A Nanobody on an Hpt Domain: Replacements at the Interface

An arginine on a helix is the most distinctive residue of this target site: a full positive charge in a surface that also offers small alanines, a leucine and an aspartate-bearing loop. The target is an Hpt domain-containing protein from Burkholderia cenocepacia, and the binder is a nanobody. The structures and the verdicts on binding here all come from computation; nothing was measured at the bench, so whether any of these designs really binds is unknown.

Target sequence: MHALLEKSLTQSLAGARDAVARNDINALRHELHSLRGAFATIHEHAVADAVGALQALVHEGDMVSFDARLAEVERLAREALRRRATQTPSV
Starting nanobody: QVQLQESGGGLVQAGGSLRLSCKASGITVSSYEMTWYRQAPGKERELVALIGRGGLTYTVDSVKGRFTISRDNVQNTVYLEMNNLKPEDTAVYYCNAQGPGLRGGYWGQGTQVTVSS

Co-folded model of the target and the binder:
Amino acid sequence: MHALLEKSLTQSLAGARDAVARNDINALRHELHSLRGAFATIHEHAVADAVGALQALVHEGDMVSFDARLAEVERLAREALRRRATQTPSV
Amino acid sequence: QVQLQESGGGLVQAGGSLRLSCKASGITVSSYEMTWYRQAPGKERELVALIGRGGLTYTVDSVKGRFTISRDNVQNTVYLEMNNLKPEDTAVYYCNAQGPGLRGGYWGQGTQVTVSS
Repeated sequence: MHALLEKSLTQSLAGARDAVARNDINALRHELHSLRGAFATIHEHAVADAVGALQALVHEGDMVSFDARLAEVERLAREALRRRATQTPSV
Repeated sequence: QVQLQESGGGLVQAGGSLRLSCKASGITVSSYEMTWYRQAPGKERELVALIGRGGLTYTVDSVKGRFTISRDNVQNTVYLEMNNLKPEDTAVYYCNAQGPGLRGGYWGQGTQVTVSS
């Protein structure tokens, strides 16, 4: 089980939501950058691309779909981690 | 009544080009985040490109430099210009409109793109 990856995902998503609540755009950009890099590194390109789309909209200040798109990122990410957990031997 | 109608799909040889259209009615495309998605058999639907309400475009890395999203506000239509097509681009392509308060937005029925090697 890659419980550390799931905990890190949960923390990054919470950090992104908190940054929005605080209107801290630099913190938000940092969290999204880290999240995109993490999933790109493990070759989960669908997740990384969904984060990249969100980064672009944040850069333009277009926040109307932020919650919906972040929820979709979460869905894709947790499905990706679940799939990898069932395919990867625990030792 | 909101409708998104995709067109322009078809069978094309590798290296070829297609332009997909998403004609909208019941909404104004410039008031929505317009996105192209694609879904190949047995795979999750994946993002391809978007155009934001302010006109910013984003294209995923796997098609960057080959695909271009654009919007014609007079025709109320969003386009996906696809060049240098590859067999891995084979999928059903869907148009999506997302705006404030929508839980997934509006979807078209899709158009099939098939790239033969």

Numbering runs sequentially along each chain, not by an antibody scheme. The arginine is the target's Arg69. In the starting model, the binder's Glu33 (CDR1) forms a salt bridge with it, and Thr35 (CDR1) hydrogen-bonds to it. In CDR2, Arg53 pairs with the target's Asp62, while Leu50, Leu56 and Tyr58 lie against its helices. Pro100 in CDR3 meets the target's Val64. Each trial makes one replacement in the incumbent, the best design so far.

Q: Gly99 sits in CDR3, next to Pro100. What does G99N do?

A: It scores far below the incumbent, which stays. Gly99 only grazes the target's Val64, and with Asn99 the model finds no placement it trusts. Glycine has no side chain, so the added bulk is possibly what the loop tolerates poorly.

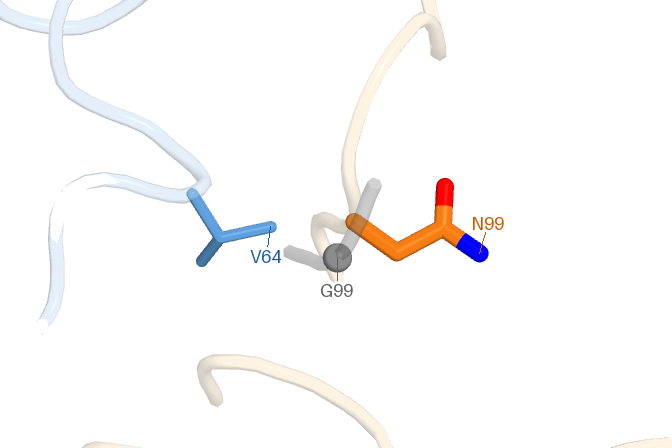
G99N in close-up, with the old side chain in gray, the new one in orange and the target's Val64 in blue. Throughout, dashed lines are the polar contacts of just the one model drawn; some don't hold up in repeat predictions, and the text doesn't count them.

Q: Next door in CDR3, how does P100I fare?

A: Predicted binding is improved, and Ile100 joins the incumbent. Both proline and isoleucine are nonpolar, and both rest against the target's Val64. The binder's Glu44 also no longer lies near the target's like-charged Glu79, but the contacts don't settle where the gain comes from.

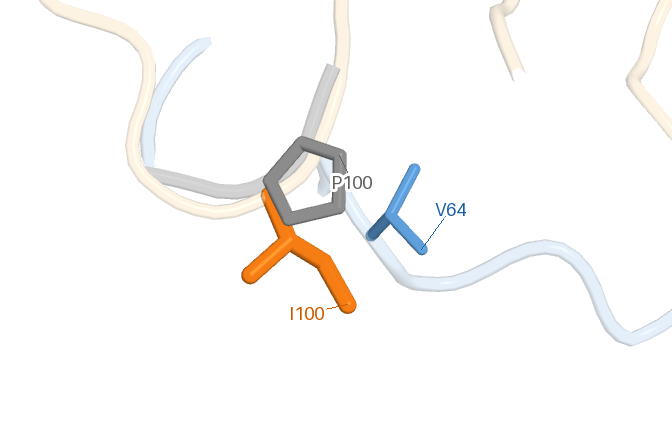
P100I in close-up, with the target's Val64.

Q: Thr35 lies in CDR1. What if it becomes longer, as in T35Q?

A: The variant is predicted to bind far more weakly, so Thr35 is kept. Threonine hydrogen-bonds to the target's Arg69; with Gln35 no reliable pose emerges. Glutamine is also polar, so its greater size is the likelier problem.

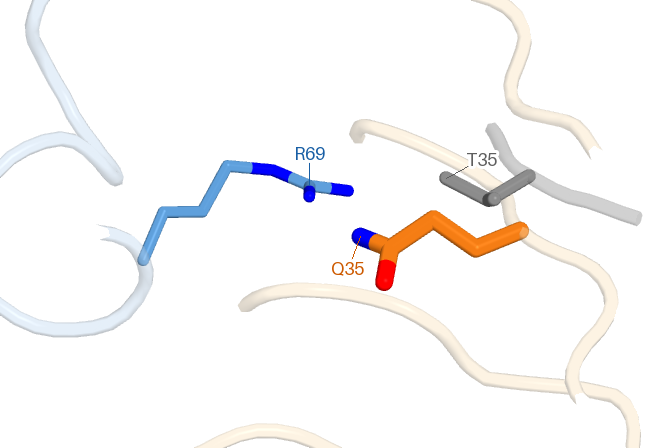
T35Q in close-up, with the target's Arg69.

Q: Gly52 of the binder is in CDR2. What follows from G52R?

A: It is far inferior by the score, and the incumbent is unchanged. Gly52 makes only slight contact with the target's Leu57, Glu60 and Asp62. Arginine could in principle suit those acids, yet the model gives no dependable pose, perhaps because so large a side chain lacks room.

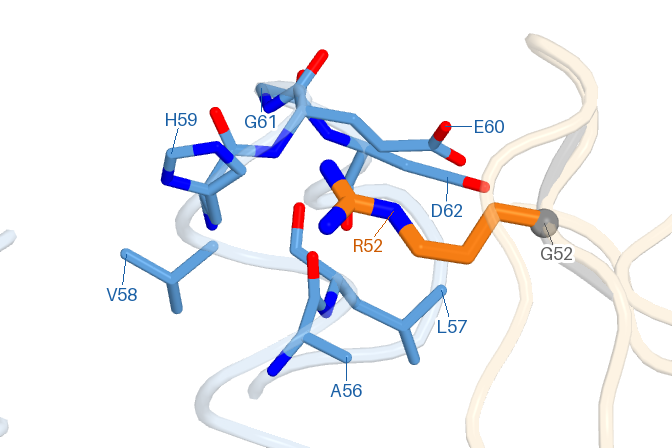
G52R laid onto the earlier design's pose, with target residues including Leu57, Glu60 and Asp62.

Q: Tyr58, also in CDR2, faces the target's helices. Can a smaller ring serve, as in Y58H?

A: Not as well: Y58H underperforms in silico, and Tyr58 remains. His58 still packs against the target's Gly52, Ala53 and Ala56, but the hydrogen bond to its Arg36 is gone, which probably accounts for some of the loss.

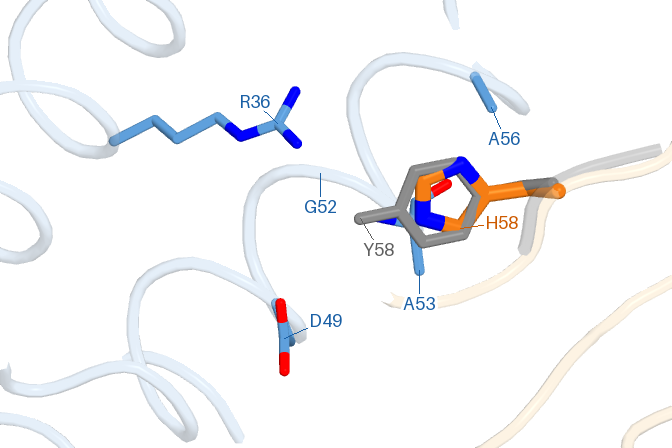
Y58H in close-up, with the target's Arg36, Asp49, Gly52, Ala53 and Ala56.

Q: Glu33 in CDR1 carries a negative charge. What happens when E33N removes it?

A: Predicted binding is greatly reduced, and Glu33 stays. Asn33 keeps a hydrogen bond to the target's Ser65 and contact with Leu57, but loses the salt bridge with Arg69. It also escapes the like charge of Asp62, evidently without net benefit. The lost charge pairing is a likely reason.

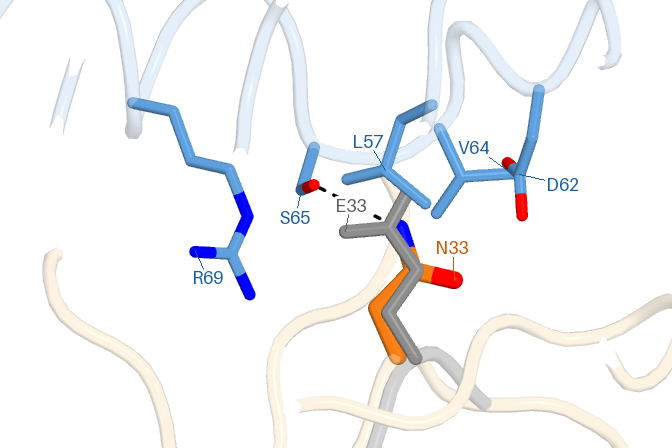
E33N in close-up, with the target's Leu57, Asp62, Val64, Ser65 and Arg69.

Q: Leu56 in CDR2 is nonpolar. Does its isomer do as well in L56I?

A: It does better: the variant outperforms the incumbent in silico and takes its place, so Ile56 now accompanies Ile100. Both side chains pack on the target's Ala56, His59 and Glu60, and the backbone hydrogen bond to Glu60 persists. Gly55 adds another backbone hydrogen bond to Glu60, which may help.

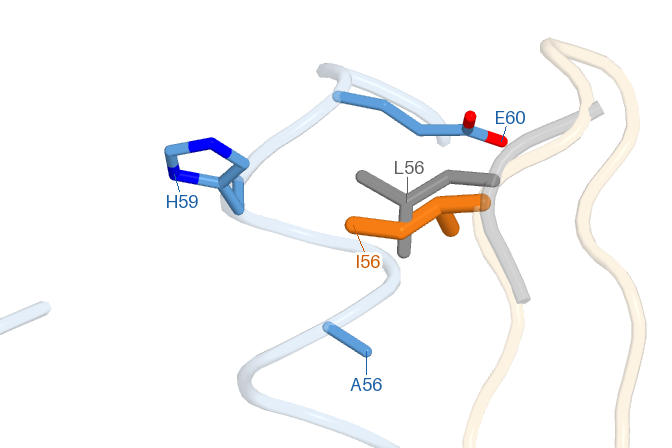
L56I in close-up, with the target's Ala56, His59 and Glu60.

Q: Leu50 in CDR2 is nonpolar too. Is there space for an aromatic ring, as in L50F?

A: The model suggests not; L50F scores far below the incumbent, which holds. Leu50 packs on the target's Leu57, whereas Phe50 yields no trustworthy pose. Since both are nonpolar, the larger size is the probable obstacle.

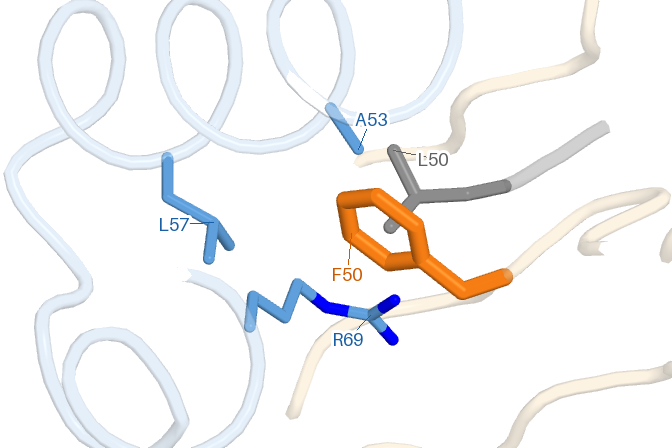
L50F in close-up, with the target's Ala53, Leu57 and Arg69.

Q: What if the newly placed Ile56 turns acidic, as in I56D?

A: The variant is predicted to bind far more weakly and is set aside. Ile56 packs on the target's Ala56, His59 and Glu60; for Asp56 the pose is too uncertain to read. A negative charge near Glu60, in place of a nonpolar side chain, is a plausible cause.

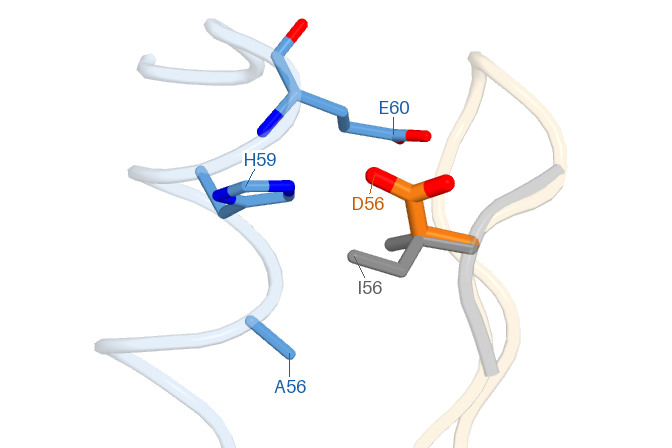
I56D laid onto the earlier design's pose, with the target's Ala56, His59 and Glu60.

Q: Back at position 33 in CDR1, what does reversing the charge with E33K do?

A: It is far inferior by the score, leaving Glu33 in place. The glutamate's salt bridge with the target's Arg69 cannot survive the swap, since lysine is also positive. Likely repulsion fits the absence of any confident placement, though lysine might have suited nearby Asp62.

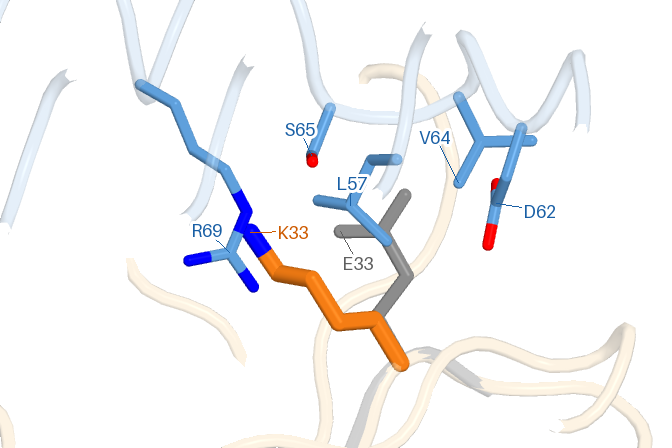
E33K laid onto the earlier design's pose, with the target's Leu57, Asp62, Val64, Ser65 and Arg69.

Q: At the binder's Gly52 in CDR2, is a very small side chain acceptable, as in G52S?

A: Predicted binding again falls a long way, and the glycine is retained. Ser52 actually gains a hydrogen bond to the target's Glu60 and packs on Asp62. Meanwhile, Arg53 and Gly54 lose their backbone hydrogen bonds to Glu60, so even this small addition may disturb the loop.

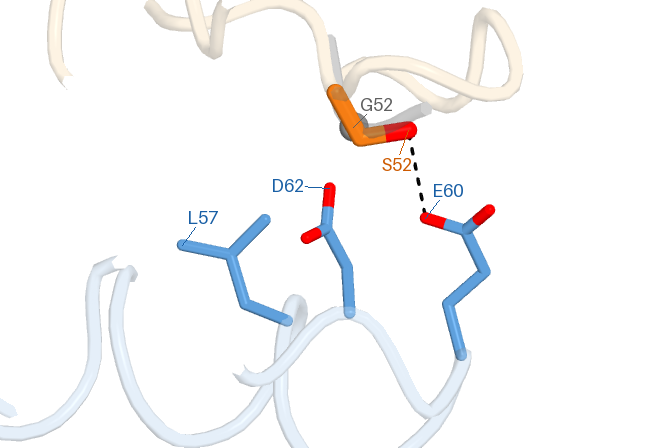
G52S in close-up, with the target's Leu57, Glu60 and Asp62.

Q: Tyr58 in CDR2 is tested again. Can a flexible, charged chain replace it, as in Y58K?

A: The variant scores far below the incumbent, and Tyr58 stays. In the current model tyrosine hydrogen-bonds to the target's Arg36 and Asp49 and packs on Asp49, Gly52 and Ala53. Lys58 gives no settled pose. Losing the aromatic ring, which histidine had kept, may be part of the reason.

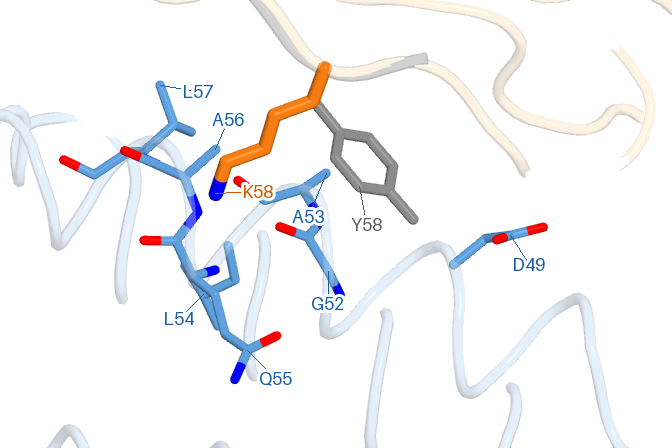
Y58K laid onto the earlier design's pose, with target residues including Asp49, Gly52 and Ala53.

Q: Could a ring do the work of Glu33 in CDR1, as in E33H?

A: It underperforms by a wide margin in silico, so the incumbent stands. His33 packs on the target's Leu57, Asp62, Val64 and Ser65 and hydrogen-bonds to Asp62 and Ser65, yet has no salt bridge with Arg69. Those many contacts apparently don't make up for the missing negative charge.

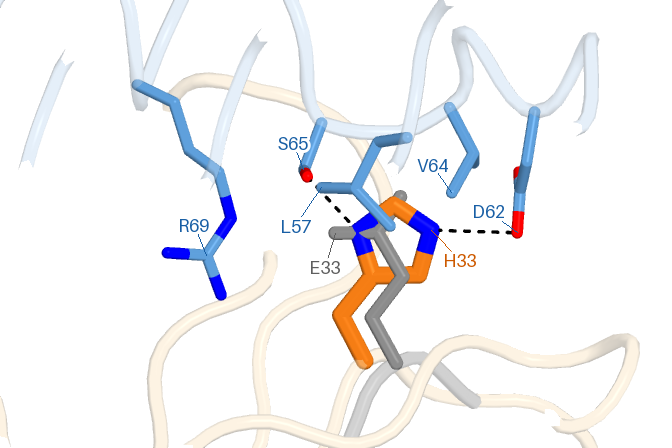
E33H in close-up, with the target's Leu57, Asp62, Val64, Ser65 and Arg69.

Q: Gly99 in CDR3 lies near a nonpolar target residue. Does a large aromatic help, as in G99W?

A: No; predicted binding is much reduced, and Gly99 is kept. Trp99 makes no lasting contact with the target, and the binder's Glu33 loses its packing on Val64. The bulk seems to cost more than it brings.

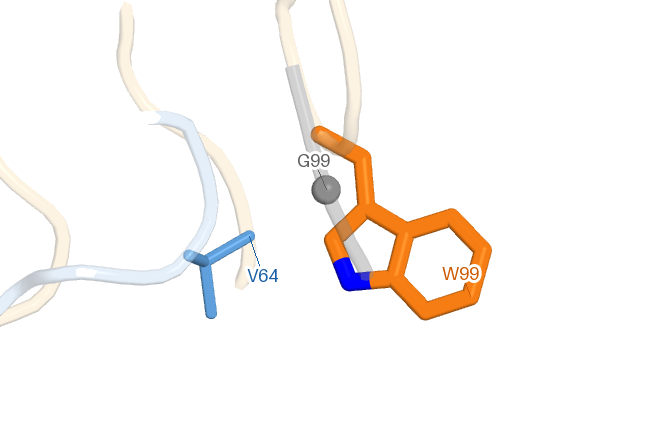
G99W in close-up, with the target's Val64.

Q: Arg53 in CDR2 is positive. Is lysine, with the same charge, an adequate stand-in in R53K?

A: By the score it is far inferior, and Arg53 remains. Lys53 keeps the backbone hydrogen bonds to the target's Glu60 and Asp62, but the salt bridge with Asp62 and the packing on Val64 disappear. Positive charge alone is apparently not enough.

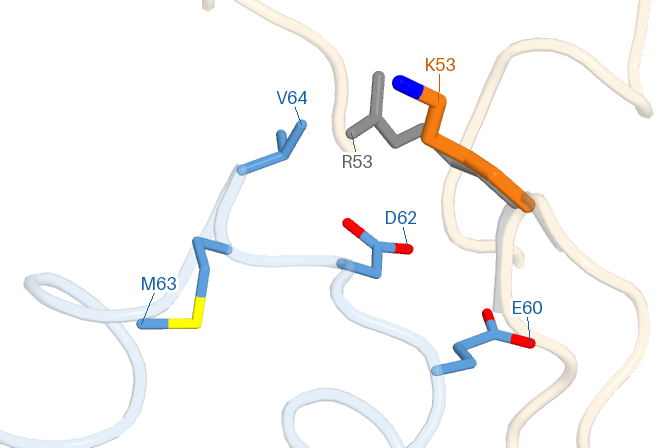
R53K in close-up, with the target's Glu60, Asp62, Met63 and Val64.

Q: Gly54 is the next residue in CDR2. What does a branched side chain do there, in G54V?

A: The variant is predicted to bind far more weakly, and the incumbent is untouched. Gly54 offers a backbone hydrogen bond to the target's Glu60; Val54 holds no stable contact at all. The added bulk probably interferes.

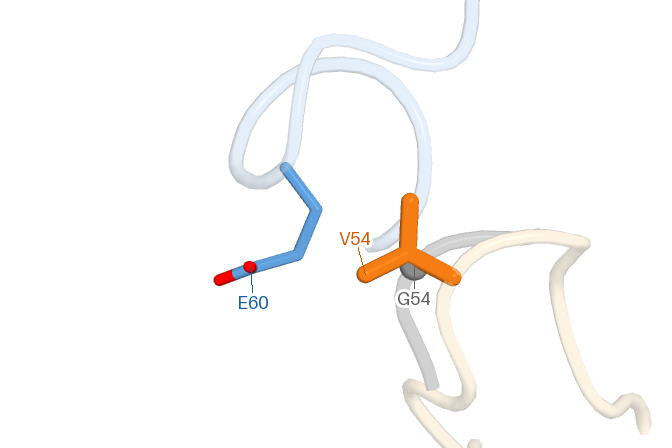
G54V in close-up, with the target's Glu60.

Q: What does a negative charge at Gly99 in CDR3 do, as in G99E?

A: Predicted binding is reduced, plainly though less drastically than with asparagine or tryptophan, and Gly99 stays. Glu99 finds no steady partner on the target. Glu33 loses packing on Asp62 and Val64, and Arg53 a backbone hydrogen bond to Asp62. An added side chain again appears unwelcome.

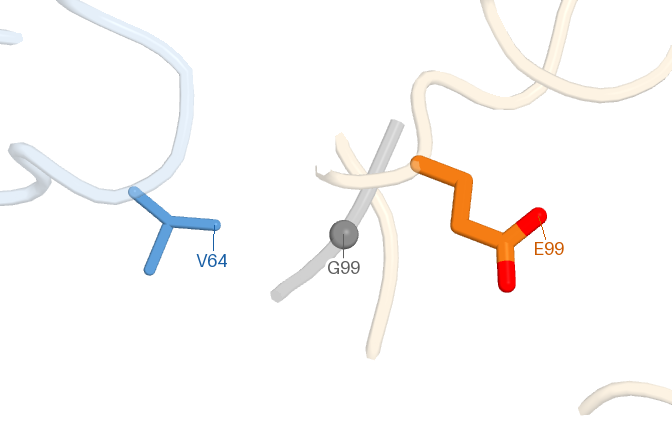
G99E in close-up, with the target's Val64.

The overall best is therefore the starting nanobody with P100I and L56I, and it scores far above the start.

Final nanobody: QVQLQESGGGLVQAGGSLRLSCKASGITVSSYEMTWYRQAPGKERELVALIGRGGITYTVDSVKGRFTISRDNVQNTVYLEMNNLKPEDTAVYYCNAQGIGLRGGYWGQGTQVTVSS

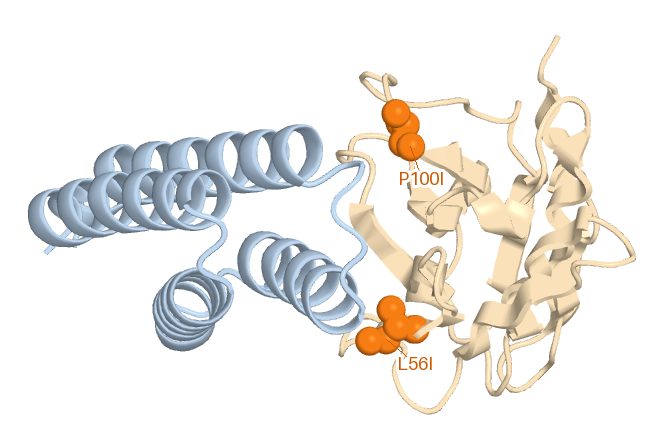
The whole final complex, with the target in pale blue, the binder in pale orange and the side chains that differ from the start as orange spheres.

What does this target want from a binder? The predictions favor a negative side chain at position 33 to pair with the target's Arg69: asparagine, histidine and lysine all fall far short. They favor arginine at 53 for Asp62, since lysine does not replace it. At 58 they favor tyrosine, with histidine a weaker substitute and lysine a poor one.

Nonpolar side chains suit the edges of the site. Isoleucine is preferred at 56, against the target's Ala56, His59 and Glu60, where aspartate fares badly, and at 100, against Val64. Leucine at 50 and threonine at 35 look better left alone, though each rests on a single, larger alternative whose pose is unreliable.

Finally, the predictions favor leaving glycine at 52, 54 and 99. Every side chain tried there lowers the score, even when, as with serine at 52, it gains contacts of its own. New contacts are worth little if they cost the loop those it already has.